# Substitutions in a minibinder against a molybdopterin synthase subunit

The target was the molybdopterin synthase sulfur carrier subunit from Calditrichota.

Target sequence: MKVKLKFFAQLKEAARCSEKEVEMAAGARVADLARLLGEQFPEIDKYLNTVSFAVDNEYATPETPLHEGCEVALIPPISGG

Starting binder sequence: SDEEKVRRIVDLLAENPEHKAIAAVLAAQAKSAEELVRKVEAFDRMDDGFFSPELMERIRAVVQ

Predicted structure:
């Protein structure tokens, strides 16, 4: 199952790219993606406890299922002033 | 109403498809339209002017 990641703000700098494709097991959820990213990409691991996820432009929770070709945005915490 | 203002801000952001994910996350996190505007402004600063000045002006006007 191929998942397209989109990085924003300081995550773009840490990942050194704005987009990346990863392979996930069938039936994977956002929580599984977060675990994989922390294990395979140490440059972004420190952000993963605080980022928000969106799947296909909808706010997601750790239990949100992923699907073939979905887009997952990783958005760092935003202070509202 | 506050809910109508939040919807209007999300609609303004979503006019550009590249903004849809950000709009969804910020709207889910904001407790008011005013807080949503502040979060949009903070993201714009964080990601080096991610939104146009014209768009930011339109968004601020919703809560004035």
């Amino acid at each position: 199952m191929k998942v397209k990641l989109k990085f924003f703000a300081q995550l773009k700098e840490a990942a050194r790219c704005s987009e990346k494709e990863v392979e996930m097991a069938a039936g994977a959820r956002v929580a599984d993606l977060a675990r994989l990213l922390g294990e395979q990409f140490p440059e972004i691991d420190k952000y993963l406890n605080t980022v928000s996820f969106a799947v296909d432009n909808e706010y997601a929770t750790p239990e949100t299922p992923l699907h073939e070709g979905c887009e997952v945005a990783l958005i760092p915490p935003i202070s509202g002033g | 109403s506050d809910e109508e203002k939040v919807r209007r801000i999300v609609d303004l952001l979503a006019e550009n498809p590249e903004h849809k994910a950000i709009a969804a996350v910020l709207a889910a996190q904001a407790k008011s339209a005013e807080e949503l505007v502040r979060k949009v402004e903070a993201f714009d600063r964080m990601d080096d002017g991610f939104f146009s000045p014209e768009l930011m002006e339109r968004i601020r006007a919703v809560v004035q």

All structures and binding effects described here were computed, and none was measured.

## Variant 1: A21N, A24I and F43P

The A21N/A24I/F43P variant was predicted to bind the target far worse than the starting design. Originally, the binder's Phe43, in helix 3, lay against target Phe8 and Ile78. In helix 2, Ala24 touched target Glu58, and Ala21 grazed target Ala54, Asn57, Ala73 and Ile75.

The variant could not be placed reliably on the target. Proline removed an aromatic ring and probably disturbed the helix, although either enlarged side chain may also have hurt. The starting design remained the incumbent, the best so far.

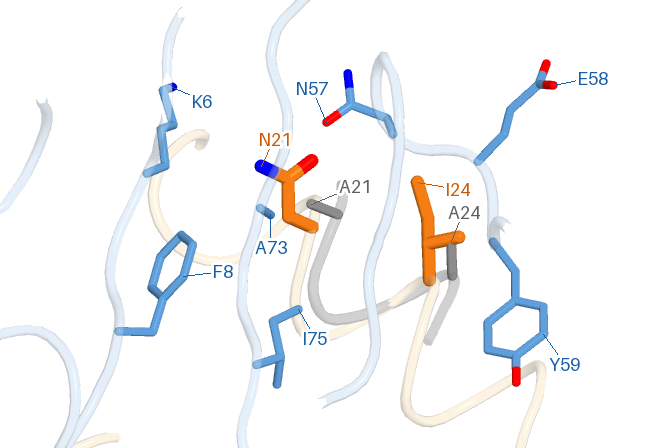
A21N and A24I near target Asn57, Glu58 and Tyr59, with old side chains in gray, new ones in orange and target residues in blue. Each close-up shows one of several predicted models, with close polar atoms joined by dashes; the text goes by what most predictions agree on, which may be fewer bonds.

## Variant 2: I22V and K39R

Together, I22V and K39R likely favored complex formation. In binder helix 2, the smaller Val22 kept isoleucine's hydrophobic contacts with target Phe8 and Ile75. In helix 3, Lys39 had rested on target Ile78 and hydrogen-bonded to its backbone, whereas Arg39 only brushed it. Binder Arg38 also stopped packing against target Gly80.

These contacts did not explain the gain. Both substitutions were carried forward in the new incumbent.

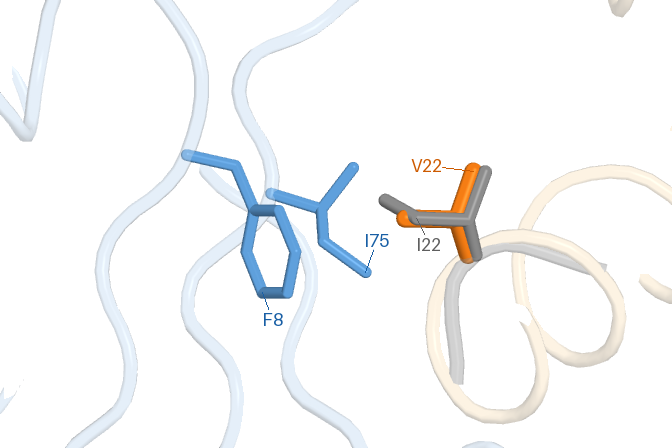
I22V beside target Phe8 and Ile75.

## Variant 3: M46E and D47N

The binder received M46E and D47N, and the predicted outcome was a steep decline in binding. Met46, in helix 3, had spanned target Ala9, Pro76 and Ile78, but glutamate reached only Ile78. In the adjoining loop, Asn47 preserved aspartate's packing and backbone hydrogen bond at target Ala9 but lost the salt bridge to target Lys12. Binder Ala42 gained contact with target Ile78, while Val22 left target Ile75.

Placing a charge on a nonpolar patch was a plausible cause, though neither substitution was tested alone. Both were discarded.

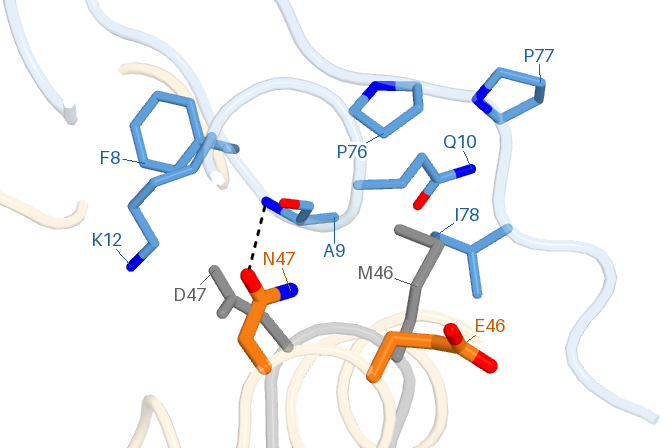
M46E and D47N near target Ala9, Lys12, Pro76 and Ile78.

## Variant 4: K20N, V22I and F43L

Checked in silico, K20N, V22I and F43L looked like a major downgrade. In binder helix 2, Asn20 still touched target Asn57, and the restored Ile22 still met target Phe8 and Ile75. The incumbent's Phe43, however, had covered target Phe8, Ile75 and Ile78, and leucine retained only Ile78. Binder Met46 also lost target Pro76, although Arg39 gained a hydrogen bond to the target's Ile78 backbone.

This suggested that position 43 needed the ring's breadth as well as its hydrophobicity. The incumbent stayed.

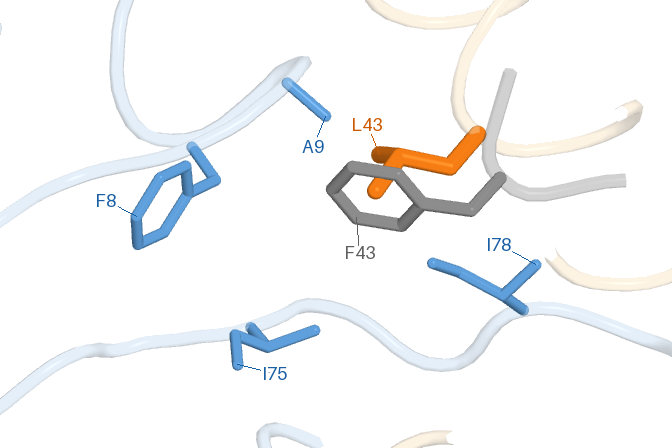
F43L among target Phe8, Ala9, Ile75 and Ile78.

## Variant 5: A21L and F43L

The A21L/F43L variant was modelled as binding far worse than the incumbent, and no trustworthy complex emerged. It again removed the binder's ring from target Phe8, Ile75 and Ile78. It also put a branched side chain where Ala21 had skimmed the target around Ala54 and Asn57. A light contact need not mean spare room, so crowding may have added to the damage. Neither substitution was kept.

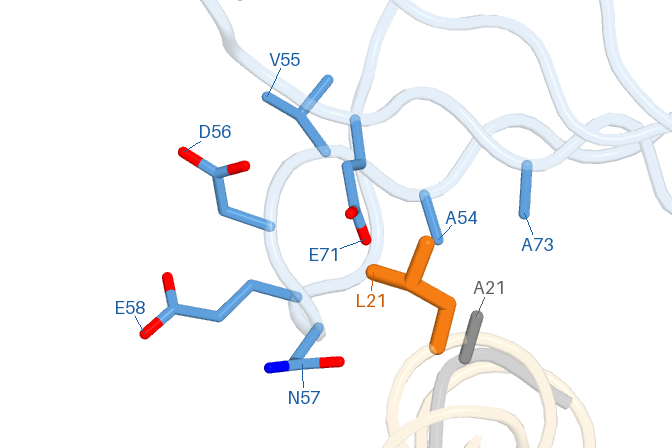
A21L facing target Ala54, Asn57 and Ala73.

## Variant 6: A21H and F50M

A21H with F50M likely disfavored complex formation, and strongly. Unlike the small alanine, binder His21 pressed against target Ala54, Asp56, Asn57, Glu71 and Ala73, forming hydrogen bonds with Asn57 and Glu71. In the binder's loop, Met50 contacted target Phe8 as Phe50 had.

The added contacts did not account for the decline. Burying a polar ring may have cost more than its hydrogen bonds repaid, or methionine may have been a poor replacement for aromatic packing. The incumbent was retained.

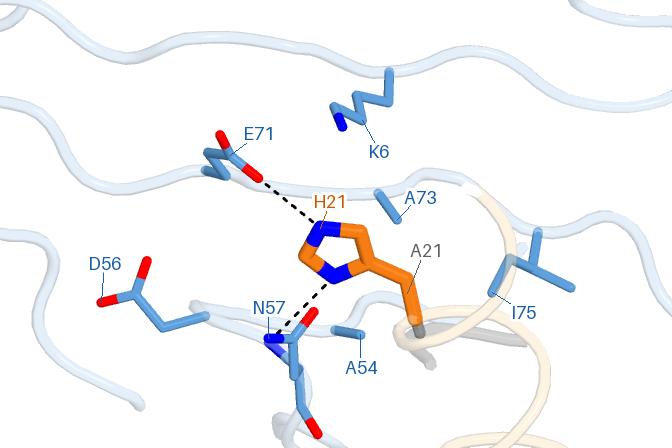
A21H near target Ala54, Asp56, Asn57, Glu71 and Ala73.

## Variant 7: A24Y and A28G

A24Y and A28G were introduced into helix 2, and predicted binding fell sharply. Binder Tyr24 leaned on target Asn57 instead of alanine's partner, Glu58. Gly28 hardly reached target Tyr59, on which the Ala28 methyl group had rested. Binder Ala21 gained packing with target Asn57, while Val25 lost target Ser52.

Alanine probably suited this close approach, since tyrosine demands room and glycine gives up both packing and helix stability. The pair was dropped.

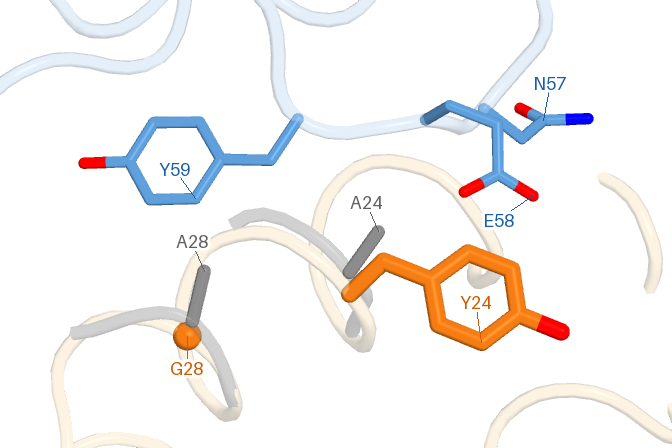
A24Y and A28G alongside target Asn57, Glu58 and Tyr59.

## Variant 8: A24L and F50W

In the calculations, A24L with F50W looked like a large step backward. Binder Leu24 lost alanine's contact with target Glu58 and found no lasting partner, while Trp50 stayed on target Phe8. The whole binder shifted: its Lys20, Val22 and Ala28 parted from target Asn57, Phe8 and Tyr59, respectively. Its Gln29 and Arg39 gained hydrogen bonds to the target's Ile78 backbone, and its Arg38 met target Gly80.

Extra bulk at either site may have unseated helix 2. The incumbent stood.

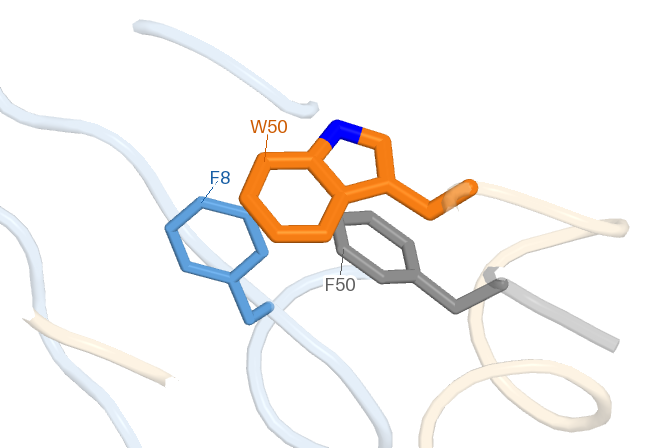
F50W next to target Phe8.

## Variant 9: D44S and I59V

The D44S/I59V variant was predicted to bind better than the incumbent. Neither binder position, 44 in helix 3 or 59 in helix 4, touched the target consistently before or after. The only new contact joined binder Met46 to target Gln10.

The interface offered no clear explanation, though a subtle adjustment within the binder's fold was possible. This variant became the incumbent, adding both substitutions to I22V and K39R.

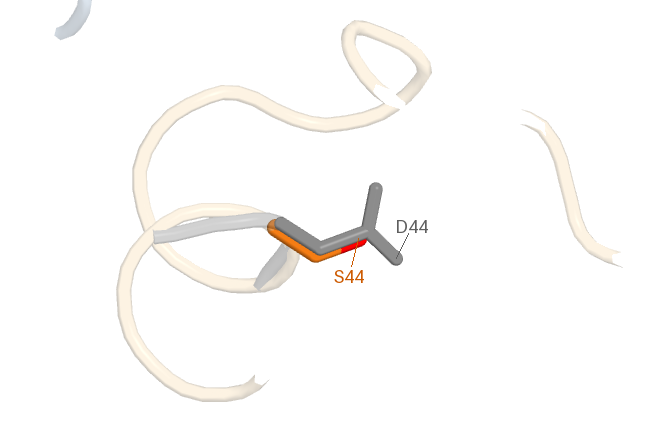
D44S, with no target residue close enough to be drawn.

## Variant 10: E35H, A42V and D47Q

E35H, A42V and D47Q together likely favored complex formation. In binder helix 3, Glu35 had lacked a stable partner, whereas His35 lay against the target's terminal Gly81 and hydrogen-bonded to its backbone. Val42 kept alanine's contact with target Ile78 while offering more nonpolar surface. Gln47 held the packing and backbone hydrogen bond at target Ala9 but gave up the salt bridge to Lys12. Binder Ala24 also picked up contact with target Glu58, and Gln29 a hydrogen bond to target Tyr59.

A better hold on the target's tail may have helped, and the salt bridge appeared dispensable here. No single substitution could be credited, and all three entered the incumbent.

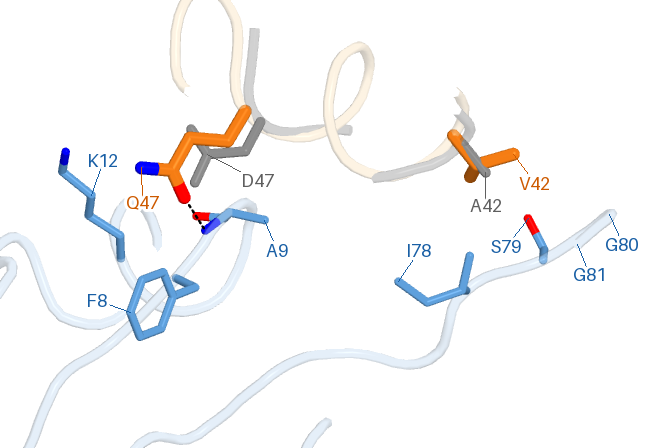
D47Q and A42V near target Ala9, Lys12 and Ile78.

## Variant 11: K20R, A28P and R39Y

The next substitutions were K20R, A28P and R39Y, and the computed result was a severe decline in binding. In the incumbent, Lys20 touched target Asn57 and Ala28 touched target Tyr59. Arg39 by now lay along target Ile78 and Gly81, hydrogen-bonding to the Gly81 backbone.

The variant's placement was too uncertain to read new contacts. Proline, lacking a backbone amide hydrogen, may have distorted helix 2, and tyrosine may have fitted the tail poorly. None was adopted.

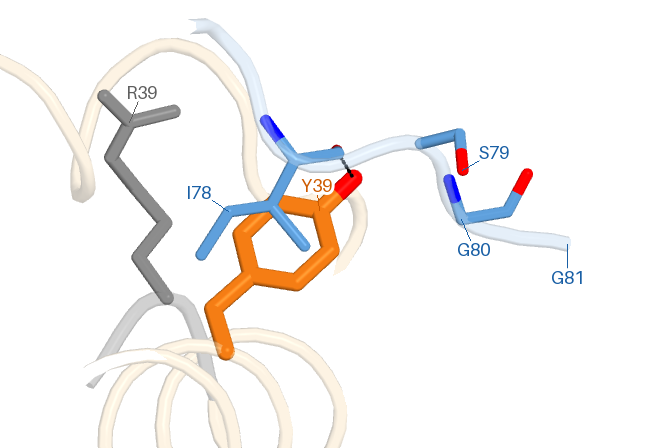
R39Y beside target Ile78, Ser79, Gly80 and Gly81.

## Variant 12: A24G and F43K

Evaluated computationally, A24G with F43K looked like a substantial downgrade, with no dependable binding arrangement. Lysine put a charge where binder Phe43 had met the hydrophobic target residues Phe8, Ile75 and Ile78, which was probably costly. Glycine removed the methyl group that had touched target Glu58 and may have loosened helix 2. The incumbent was unchanged.

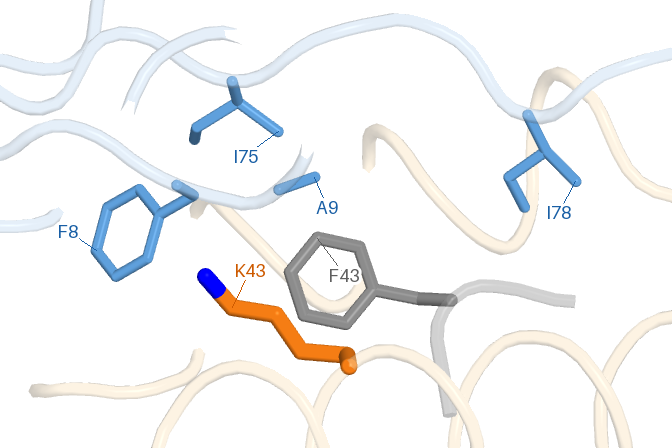
F43K near target Phe8, Ile75 and Ile78.

## Variant 13: V25A and R39Q

The V25A/R39Q variant was predicted to bind much worse. In helix 2, Ala25 kept valine's contacts with target Tyr59 and Ile75 but lost Ser52. Gln39 released target Gly81, remaining on Ile78 and bonding to that backbone instead.

Nearby, binder Lys20 moved from target Asn57 to a salt bridge with Glu58, and Ala21 formed a backbone-to-backbone hydrogen bond with target Asn57. Binder Ala24 lost target Glu58, and Gln29 its bond to target Tyr59. The new polar links apparently could not offset thinner packing and a looser tail, and the variant was set aside.

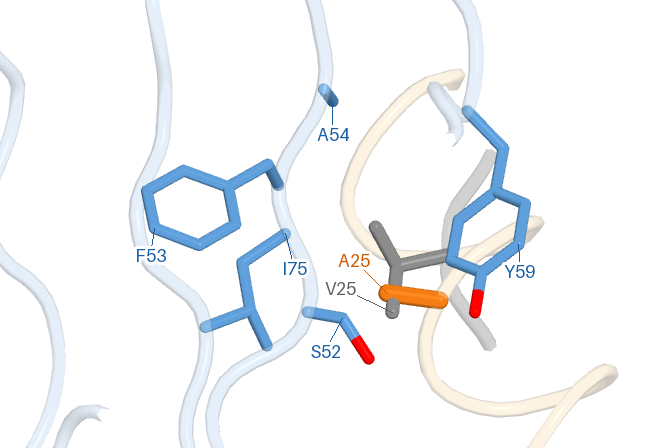
V25A facing target Ser52, Tyr59 and Ile75.

## Variant 14: Q29W, R39L and F43Y

Q29W, R39L and F43Y likely disfavored complex formation by a wide margin, and the modelled complex was unreliable. Tryptophan replaced the helix 2 glutamine that had bonded to target Tyr59, and leucine's side chain could not reproduce arginine's bond to target Gly81. Tyrosine kept the ring at binder position 43 but brought a hydroxyl toward a hydrophobic patch. Any of these could have contributed, and the incumbent remained.

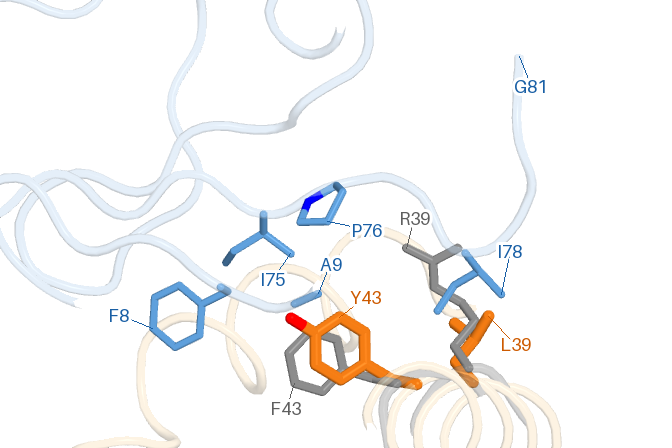
F43Y and R39L near target Phe8, Ile75, Ile78 and Gly81.

## Variant 15: A27S and M46E

With A27S and M46E, the expected outcome for binding was a decline. Binder position 27, in helix 2, had no persistent target contact in either form. Glu46 left methionine's target partners, Ala9, Pro76 and Ile78, to touch and hydrogen-bond with Ser79. Binder Phe43 and Gln47 reached target Pro76, and Gln47 bonded to the target's Gln10 backbone, but Leu26 lost target Ile78 and His35 lost target Gly81.

As in variant 3, glutamate seemed a poor exchange for methionine's nonpolar packing. Neither substitution was carried forward.

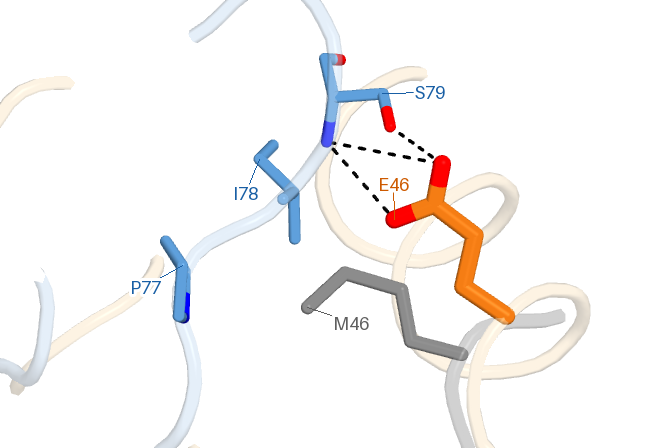
M46E near target Pro77, Ile78 and Ser79, with the old binder laid onto the new pose.

## Variant 16: K20E, A21L and L26F

Checked in silico, K20E, A21L and L26F looked like a serious downgrade and gave no convincing complex. All lay in binder helix 2, where Lys20 had touched target Asn57, Ala21 had grazed the same area, and Leu26 had rested on target Ile78. Glutamate may have been repelled by target Glu58, while the two larger side chains may have crowded the interface. The incumbent was kept.

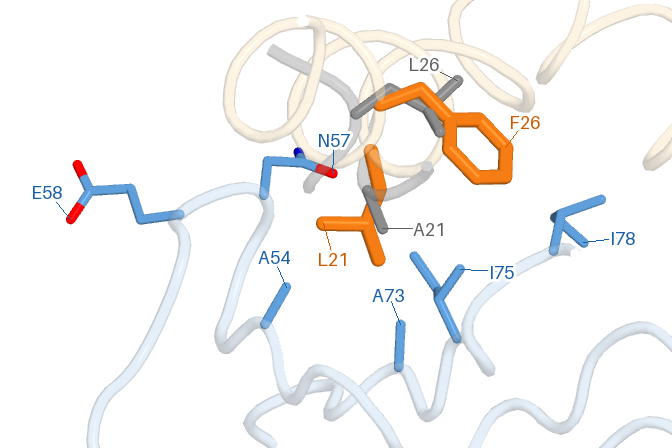
A21L and L26F near target Ala54, Asn57, Ile75 and Ile78.

## The final design

Variant 10 was the best overall, carrying I22V, E35H, K39R, A42V, D44S, D47Q and I59V. It was predicted to bind far better than the starting design, with a confidently modelled interface.

Final binder sequence: SDEEKVRRIVDLLAENPEHKAVAAVLAAQAKSAEHLVRRVEVFSRMQDGFFSPELMERVRAVVQ

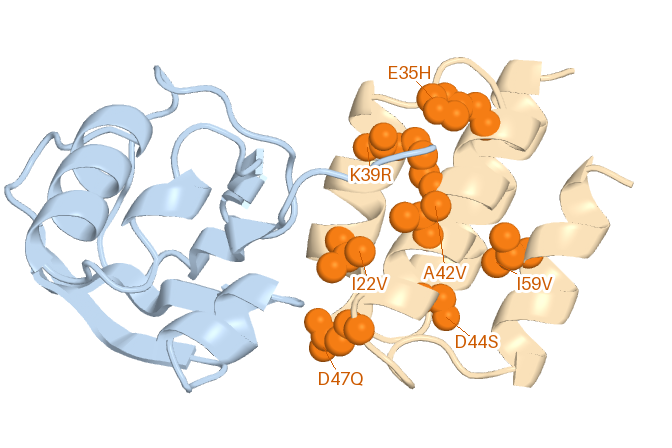
The whole final complex, with the target in pale blue, the binder in pale orange and side chains that differ from the start as orange spheres.

## What this target wanted from a binder

The predictions favored hydrophobic cover over target Phe8, Ile75 and Ile78. Binder Phe43 spanned all three, supported by Val22, Val25, Leu26, Val42, Met46 and Phe50. They also favored small alanines at binder positions 21, 24 and 28, where helix 2 passed target Asn57, Glu58 and Tyr59, with Lys20 beside Asn57.

Around this core, the favored side chains were polar hydrogen-bond partners: Gln29 for target Tyr59, Gln47 for the target's Ala9 backbone, and His35 and Arg39 for its Gly81 backbone. A salt bridge to target Lys12 was not required.

Because substitutions always came in groups, the warnings remained inferences. The predictions argued against replacing binder Phe43, enlarging Ala21 or Ala24, and putting glutamate at position 46. They also discouraged proline or glycine in the contact helices and, on thinner evidence, shrinking Val25 or replacing Phe50.